# Designing a minibinder for a pyridoxamine 5'-phosphate oxidase family protein

The target is a pyridoxamine 5'-phosphate oxidase family protein from Coriobacteriales.

Target sequence: MAVNDNTSINGAGTSHRPMRRAEREVTDPTEIHQMLDEMHVVRIASTDADGPFIVPLNFGYEWDTTKGHPTTLPTLWLHSATQGRKVDAWHSNPKVALELDRPIGVTTGNFACAYSLDYESIMAWGTIHEVLDPDKKHHGLTCLMNHMAPGVPVEFKDEVVKRVAVWQVNISRLTTKQRETK

Starting binder sequence: GKLSKEELEEMYEDAMDNFKFIEAFVESFEKKGKKVNKKDVKKLKKAIKDAKKRLKKIYESNSDDLVKASEQVVKDSSKFFAWLRFLANNS

In silico complex, binder last:
Amino acid sequence: MAVNDNTSINGAGTSHRPMRRAEREVTDPTEIHQMLDEMHVVRIASTDADGPFIVPLNFGYEWDTTKGHPTTLPTLWLHSATQGRKVDAWHSNPKVALELDRPIGVTTGNFACAYSLDYESIMAWGTIHEVLDPDKKHHGLTCLMNHMAPGVPVEFKDEVVKRVAVWQVNISRLTTKQRETK
Amino acid sequence: GKLSKEELEEMYEDAMDNFKFIEAFVESFEKKGKKVNKKDVKKLKKAIKDAKKRLKKIYESNSDDLVKASEQVVKDSSKFFAWLRFLANNS
């Protein structure tokens, strides 16, 4: 049986649960790339001795789709302070879950109470790793800036690069969906 | 429950680092960017500075409102990046 491999199953023994009614799973890499381009906040679920916690961050990403079919999943790039709970947690337990979303349409009127938003979301699972090599840190910050402010020239002084922690997220499984309500 | 004092401080420092990061990038862009109206860049820098002051005030009130503010900081940072992109592309 040839099950069409999509971005939600990447051989790690994780299961894929079908989406519920009124939602469409997105599997086309070009469409997923377009979704990522429009998203600017990632929410990262992490775990430490005090339990699970969630941190929202801006992000950059890279994903080679120039061959028409990506052979890997996107890599996300993050920055942070050099100290803190999330820094300690990621060093001790790099397994993370990610959520990104955005609204894609809202029909509003004073009494057209369509509080059902049309939206897109991405869920991902993977590992997060601090990048210490200055060239790789610069690369990650460049990916972040190219995503957050495309077309703006990117230049960081070495002093800025030294003062931030840069993180690479290696995604092992990713699912996407679009929901249109009504 | 309530977040500990240490958890609040960590959230504050992390949120502040988001503003400091975009602030440093805007300053670098101002010095080496394309033809961009310097008054418009100064407005963006002021908006970031004002956002940092509001975050500091929330933190100094020792308020659980910092949790909500932390998410809003990341959204505000995204808007500051979008604002910079707009200035760079429409100069």

All structures and binding outcomes here are computed predictions, and none has been measured in an experiment.

## The middle of the interface and its surroundings

Trial 1. What does E7R/F21A do to the starting binder?

Prediction: The modelled interaction gets much weaker. In helix 1, binder F21 lies against target H79, L141, L144, M145 and F156, whereas alanine only grazes H79. The new R7 also brings a positive charge near target R85. Lost hydrophobic packing and charge repulsion could both contribute, and neither replacement is kept.

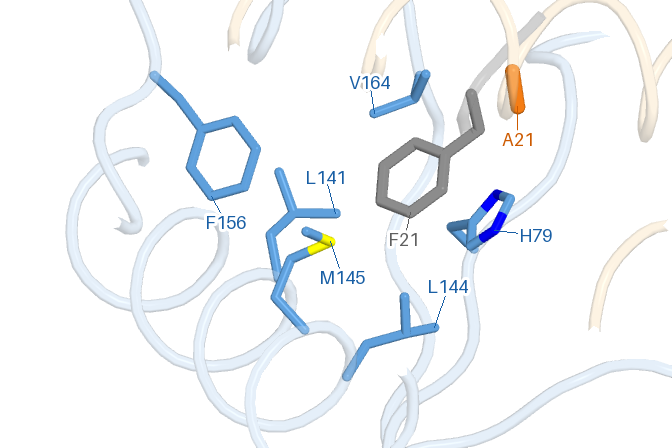
Binder F21A near target H79, L141, M145 and F156, with the old side chain gray, the new one orange and target residues blue. Dashes in these pictures mark polar contacts in a single prediction; the text counts only contacts that most of the models share.

Trial 2. How does the starting binder respond to E10D/F81Y?

Prediction: The modelled interaction strengthens, making this the best design so far. Binder D10 still meets target G84, and Y81, in helix 3, retains the contacts with target M145 and M148. Binder D17 gains a hydrogen bond to the backbone of target A81. Neither replacement can be credited alone.

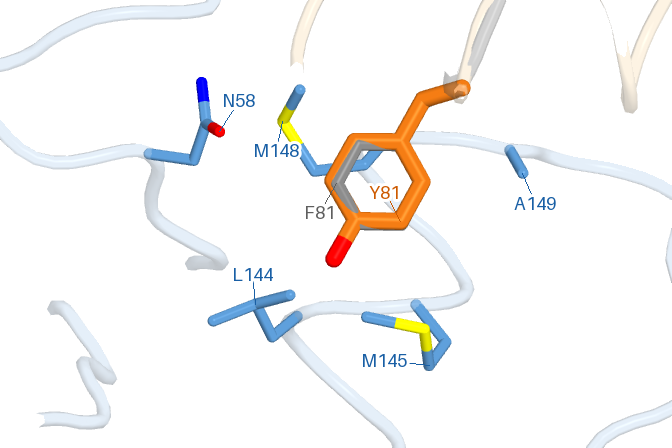
Binder F81Y beside target N58, L144, M145 and M148.

Trial 3. With E10D/F81Y carried forward, what follows from D14S/F21Y?

Prediction: A far weaker modelled interaction results, and the pair is dropped. Binder position 14 trades its salt bridge with target K86 for a hydrogen bond. Y21 bonds to the backbone of target R163 but leaves L141, M145 and F156, suggesting that the hydroxyl draws the ring away from its hydrophobic partners.

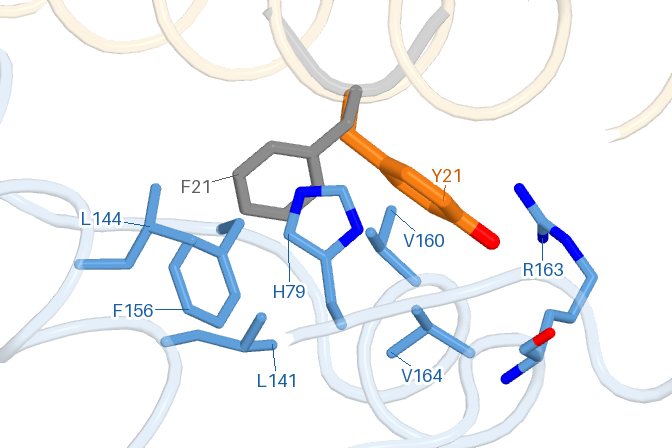
Binder F21Y among target H79, F156, V160, R163 and V164.

Trial 4. What happens with D10N/Y81Q?

Prediction: The modelled interaction weakens sharply, so neither replacement stays. The binder cannot be placed reliably on the target, leaving its new contacts unknown. Losing the ring that rests on target M145 and M148 is a plausible cause, though D10N may contribute.

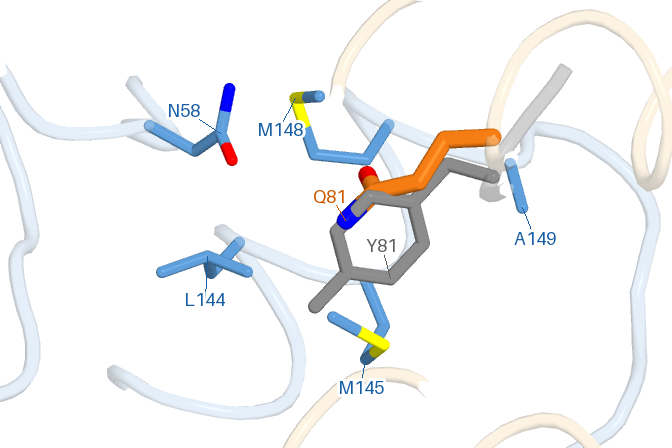
Binder Y81Q with target L144, M145 and M148.

## Along the target's 149–157 loop and across the interface

Trial 5. What does binder R85H change?

Prediction: The modelled interaction stays about the same. Arginine touches target P150, while histidine also reaches A149 and hydrogen-bonds to the P150 backbone. These additions bring no clear benefit, so arginine remains.

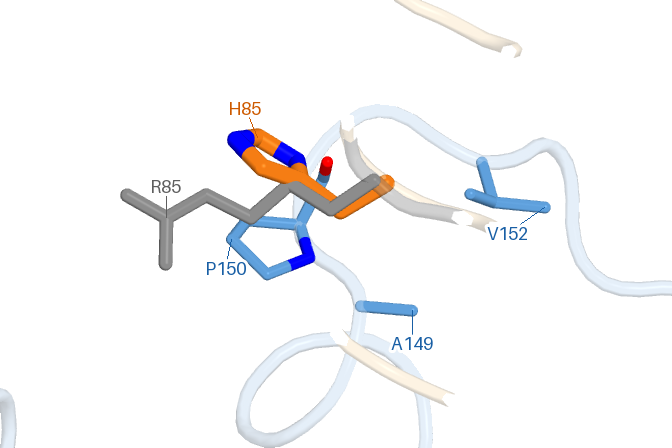
Binder R85H beside target A149, P150 and V152.

Trial 6. How does the binder fare with R85Q/N89V?

Prediction: There is little change in the modelled interaction, and the pair is set aside. Binder Q85 lies against target A149 and P150, while V89 gives up asparagine's faint contact with P150. The positive charge at binder position 85 appears dispensable.

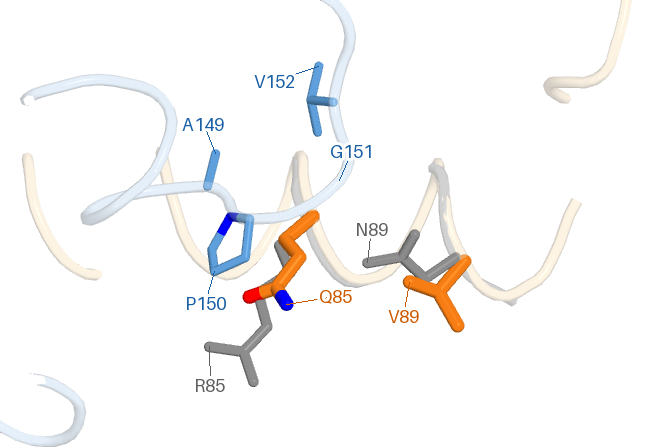
Binder R85Q/N89V along target A149, P150, G151 and V152.

Trial 7. What is the effect of F25Q?

Prediction: The modelled interaction gets stronger, and F25Q joins the best design so far. Glutamine keeps the contacts with target M145 and F156 but releases V152, P153 and V154. Meanwhile binder Y81, R85 and A88 pick up target L144, A149 and V152, respectively. A slimmer, more flexible side chain may let helix 3 settle against the target.

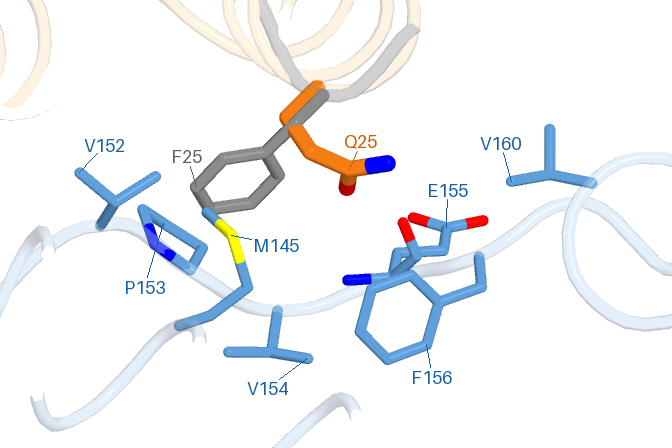
Binder F25Q near target M145, V152, P153, V154 and F156.

Trial 8. Building on that design, what does D14I/S28Y do?

Prediction: It makes the modelled interaction much weaker and is discarded. Binder I14 still touches target K86 but loses aspartate's salt bridge to it and hydrogen bond to the A81 backbone. Binder Y28 meets target P153 and E155, while binder K32 loses its salt bridge to E155. The added packing apparently cannot make up for these polar links.

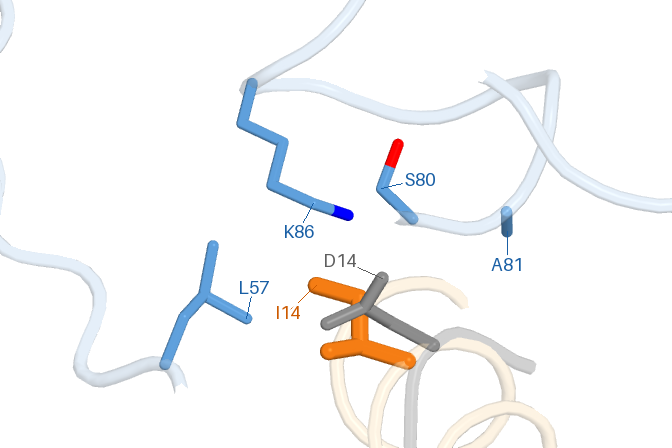
Binder D14I beside target S80, A81 and K86.

Trial 9. Does V74A/A88R make a difference?

Prediction: The modelled interaction holds roughly level, and neither replacement is adopted. Binder A74 keeps target V41 and P56 but loses L57. R88 retains the contact with target V152 and adds a hydrogen bond to the G151 backbone. The two effects may be small or may cancel.

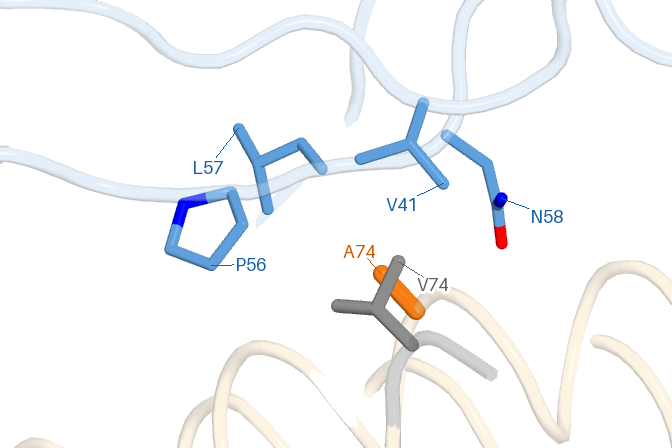
Binder V74A against target V41, P56, L57 and N58.

## The target-facing sides of binder helices 1 and 3

Trial 10. What comes of F21M/Q25R?

Prediction: The modelled interaction becomes far weaker, so F21 and Q25 stay. Binder M21 reaches all of phenylalanine's partners plus target V164, and R25 hydrogen-bonds to the target backbone at M145, A149, V152 and P153. These contacts do not explain the decline, although binder Y81 and A88 do lose target L144 and V152, respectively.

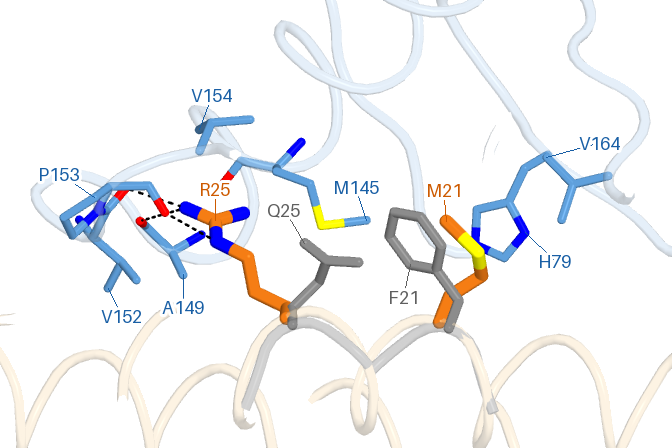
Binder F21M/Q25R with target H79, M145, A149, V152, P153 and V164.

Trial 11. What about F21W/R85F in the binder?

Prediction: This pair weakens the modelled interaction and is not kept. Both new rings touch the same target residues as their predecessors, but binder Q25 loses target F156. Since position 85 tolerates other replacements, the bulkier tryptophan is the likelier cause.

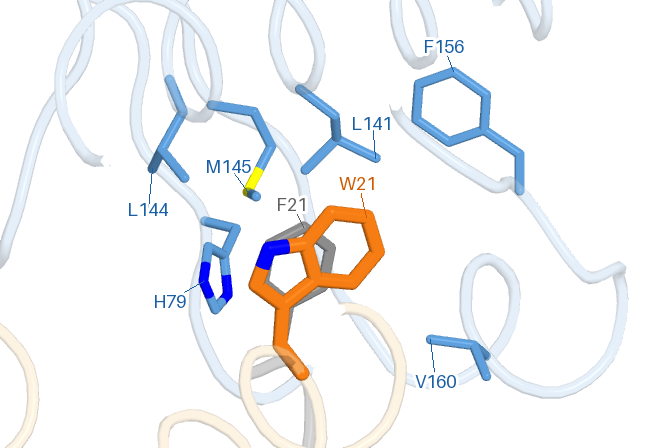
Binder F21W among target H79, L141, M145, F156 and V160.

Trial 12. How does the binder take to S77V/R85W?

Prediction: The modelled interaction is essentially unchanged, and the pair is left behind. Binder V77 cannot make serine's side-chain hydrogen bond to target N58. W85 keeps target A149 and P150 and adds a bond to the P150 backbone, which may offset that loss.

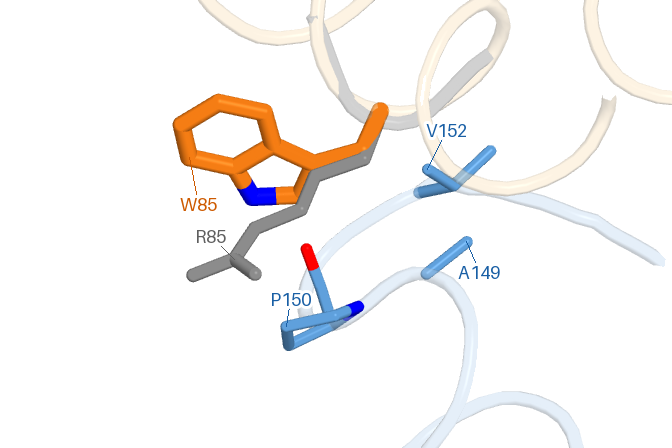
Binder R85W beside target A149, P150 and V152.

Trial 13. Where does M11E/S77T lead?

Prediction: The modelled interaction grows stronger, and both replacements enter the best design so far. Binder M11 has no consistent partner, whereas E11 just reaches target R85, perhaps adding some charge attraction. T77 preserves the hydrogen bond to target N58, and binder D14 and S70 gain packing against target A81 and P56, respectively. These modest changes leave the cause uncertain.

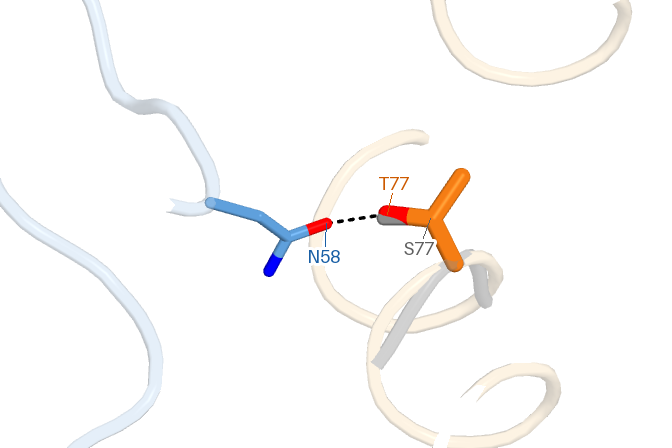
Binder S77T next to target N58.

Trial 14. What does Y81V do to this design?

Prediction: The modelled interaction is greatly weakened, and tyrosine stays. Binder Y81 spans target N58, L144, M145 and M148, but with valine no reliable bound arrangement emerges. As the only replacement here, it suggests that hydrophobicity is insufficient without the reach of a ring.

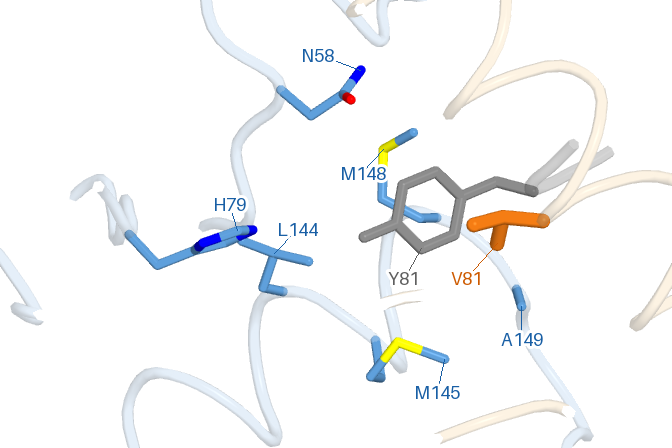
Binder Y81V with target N58, L144, M145 and M148.

## Polar contacts around target N58 and H79

Trial 15. What is the result of D65A/T77S?

Prediction: The modelled interaction hardly moves, so the pair is not adopted. Binder position 65 has no lasting target contact in either form, and serine bonds to target N58 just as threonine does. This hints that M11E matters more than S77T in trial 13, although D65A clouds the comparison.

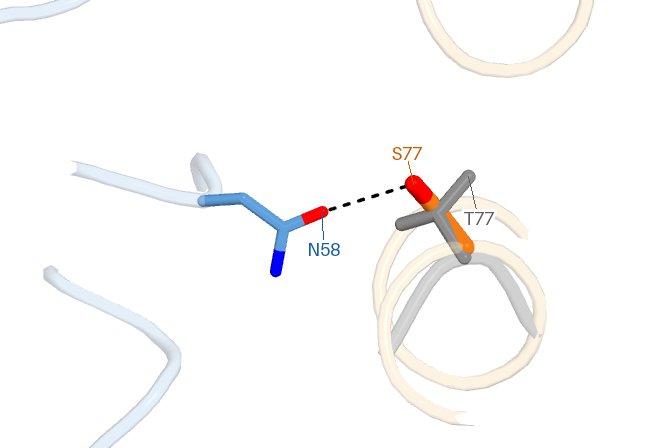
Binder T77S next to target N58.

Trial 16. How does D17S/K43E compare?

Prediction: The modelled interaction is about as strong as before, and neither replacement is retained. Binder S17 keeps target A81 but loses aspartate's contact with S80 and hydrogen bond to H79, which therefore seem inessential. Binder position 43, in helix 2, has no regular target partner either way.

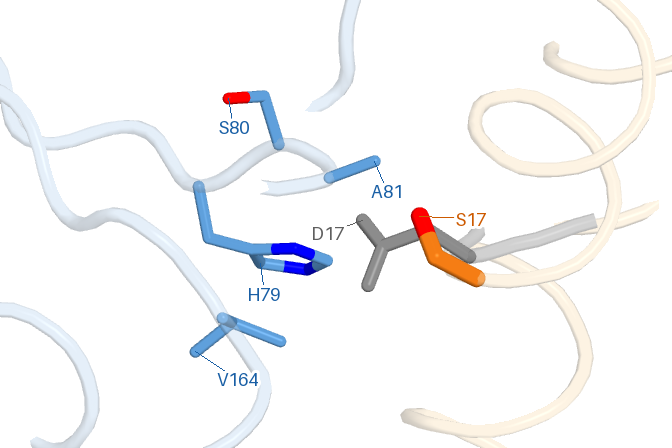
Binder D17S near target H79, S80 and A81.

Trial 17. What does E6K/S78T bring?

Prediction: No clear shift appears in the modelled interaction, so the pair is passed over. Binder K6 forms a hydrogen bond to target Q83 that glutamate lacks. T78 keeps serine's bond to target N58 and also touches H40.

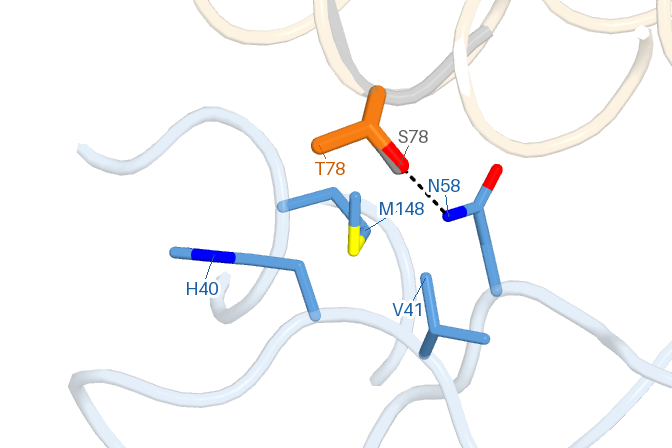
Binder S78T with target H40, V41, N58 and M148.

Trial 18. What does S78T do by itself?

Prediction: The modelled interaction again stays level, and S78 remains. Threonine makes the same bond to target N58 and extra contact with H40. Together with trial 17, this suggests that neither S78T nor E6K adds much.

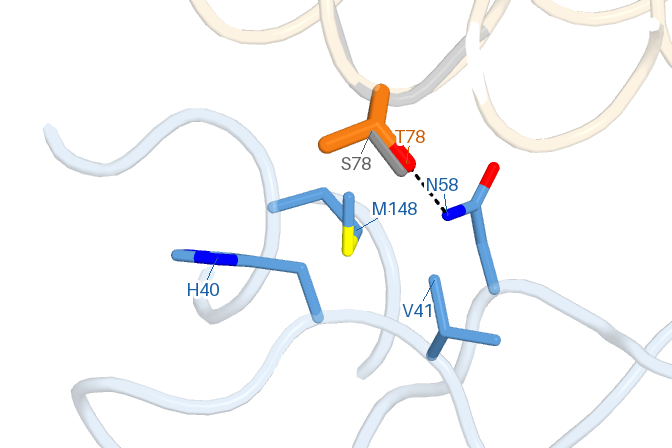
Binder S78T beside target H40 and N58.

## The whole interface

The best design overall comes from trial 13 and carries E10D/M11E/F25Q/S77T/F81Y. Its modelled interaction is much stronger than the starting binder's, and its interface is predicted with confidence.

Final binder sequence: GKLSKEELEDEYEDAMDNFKFIEAQVESFEKKGKKVNKKDVKKLKKAIKDAKKRLKKIYESNSDDLVKASEQVVKDTSKFYAWLRFLANNS

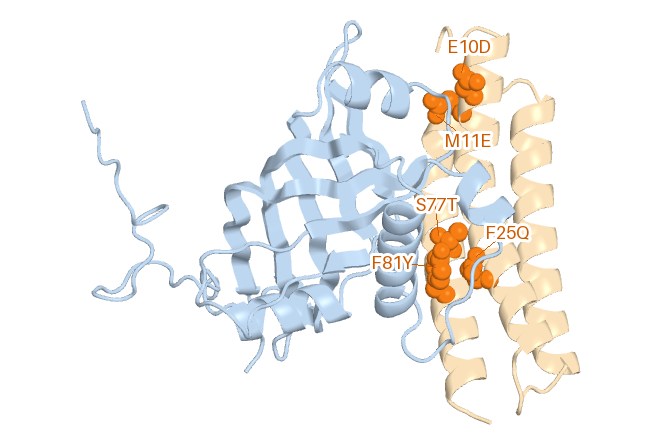
The final complex, with the target pale blue, the binder pale orange and side chains that differ from the start as orange spheres.

What does this target want from a binder?

The predictions favor two aromatic anchors: binder F21 against target H79, L141, M145, F156 and V160, and binder Y81 against target N58, L144, M145 and M148. Phenylalanine also serves at 81, while nearby position 25 does better with glutamine than with phenylalanine.

Around these anchors, the favored design pairs binder D14 with target K86, K32 with target E155, and E71 with target R43. A small hydrophobic residue at binder position 74 meets target V41 and P56, and hydroxyls at 77 and 78 bond to target N58. Binder positions 17, 77, 78 and 85 tolerate some variation.

The predictions argue most directly against removing the ring at binder position 81. Every design replacing F21 or D14 also has a weaker modelled interaction, though each carries a second replacement. Both are best preserved, since extra contacts at the edge of the interface bring little predicted gain by themselves.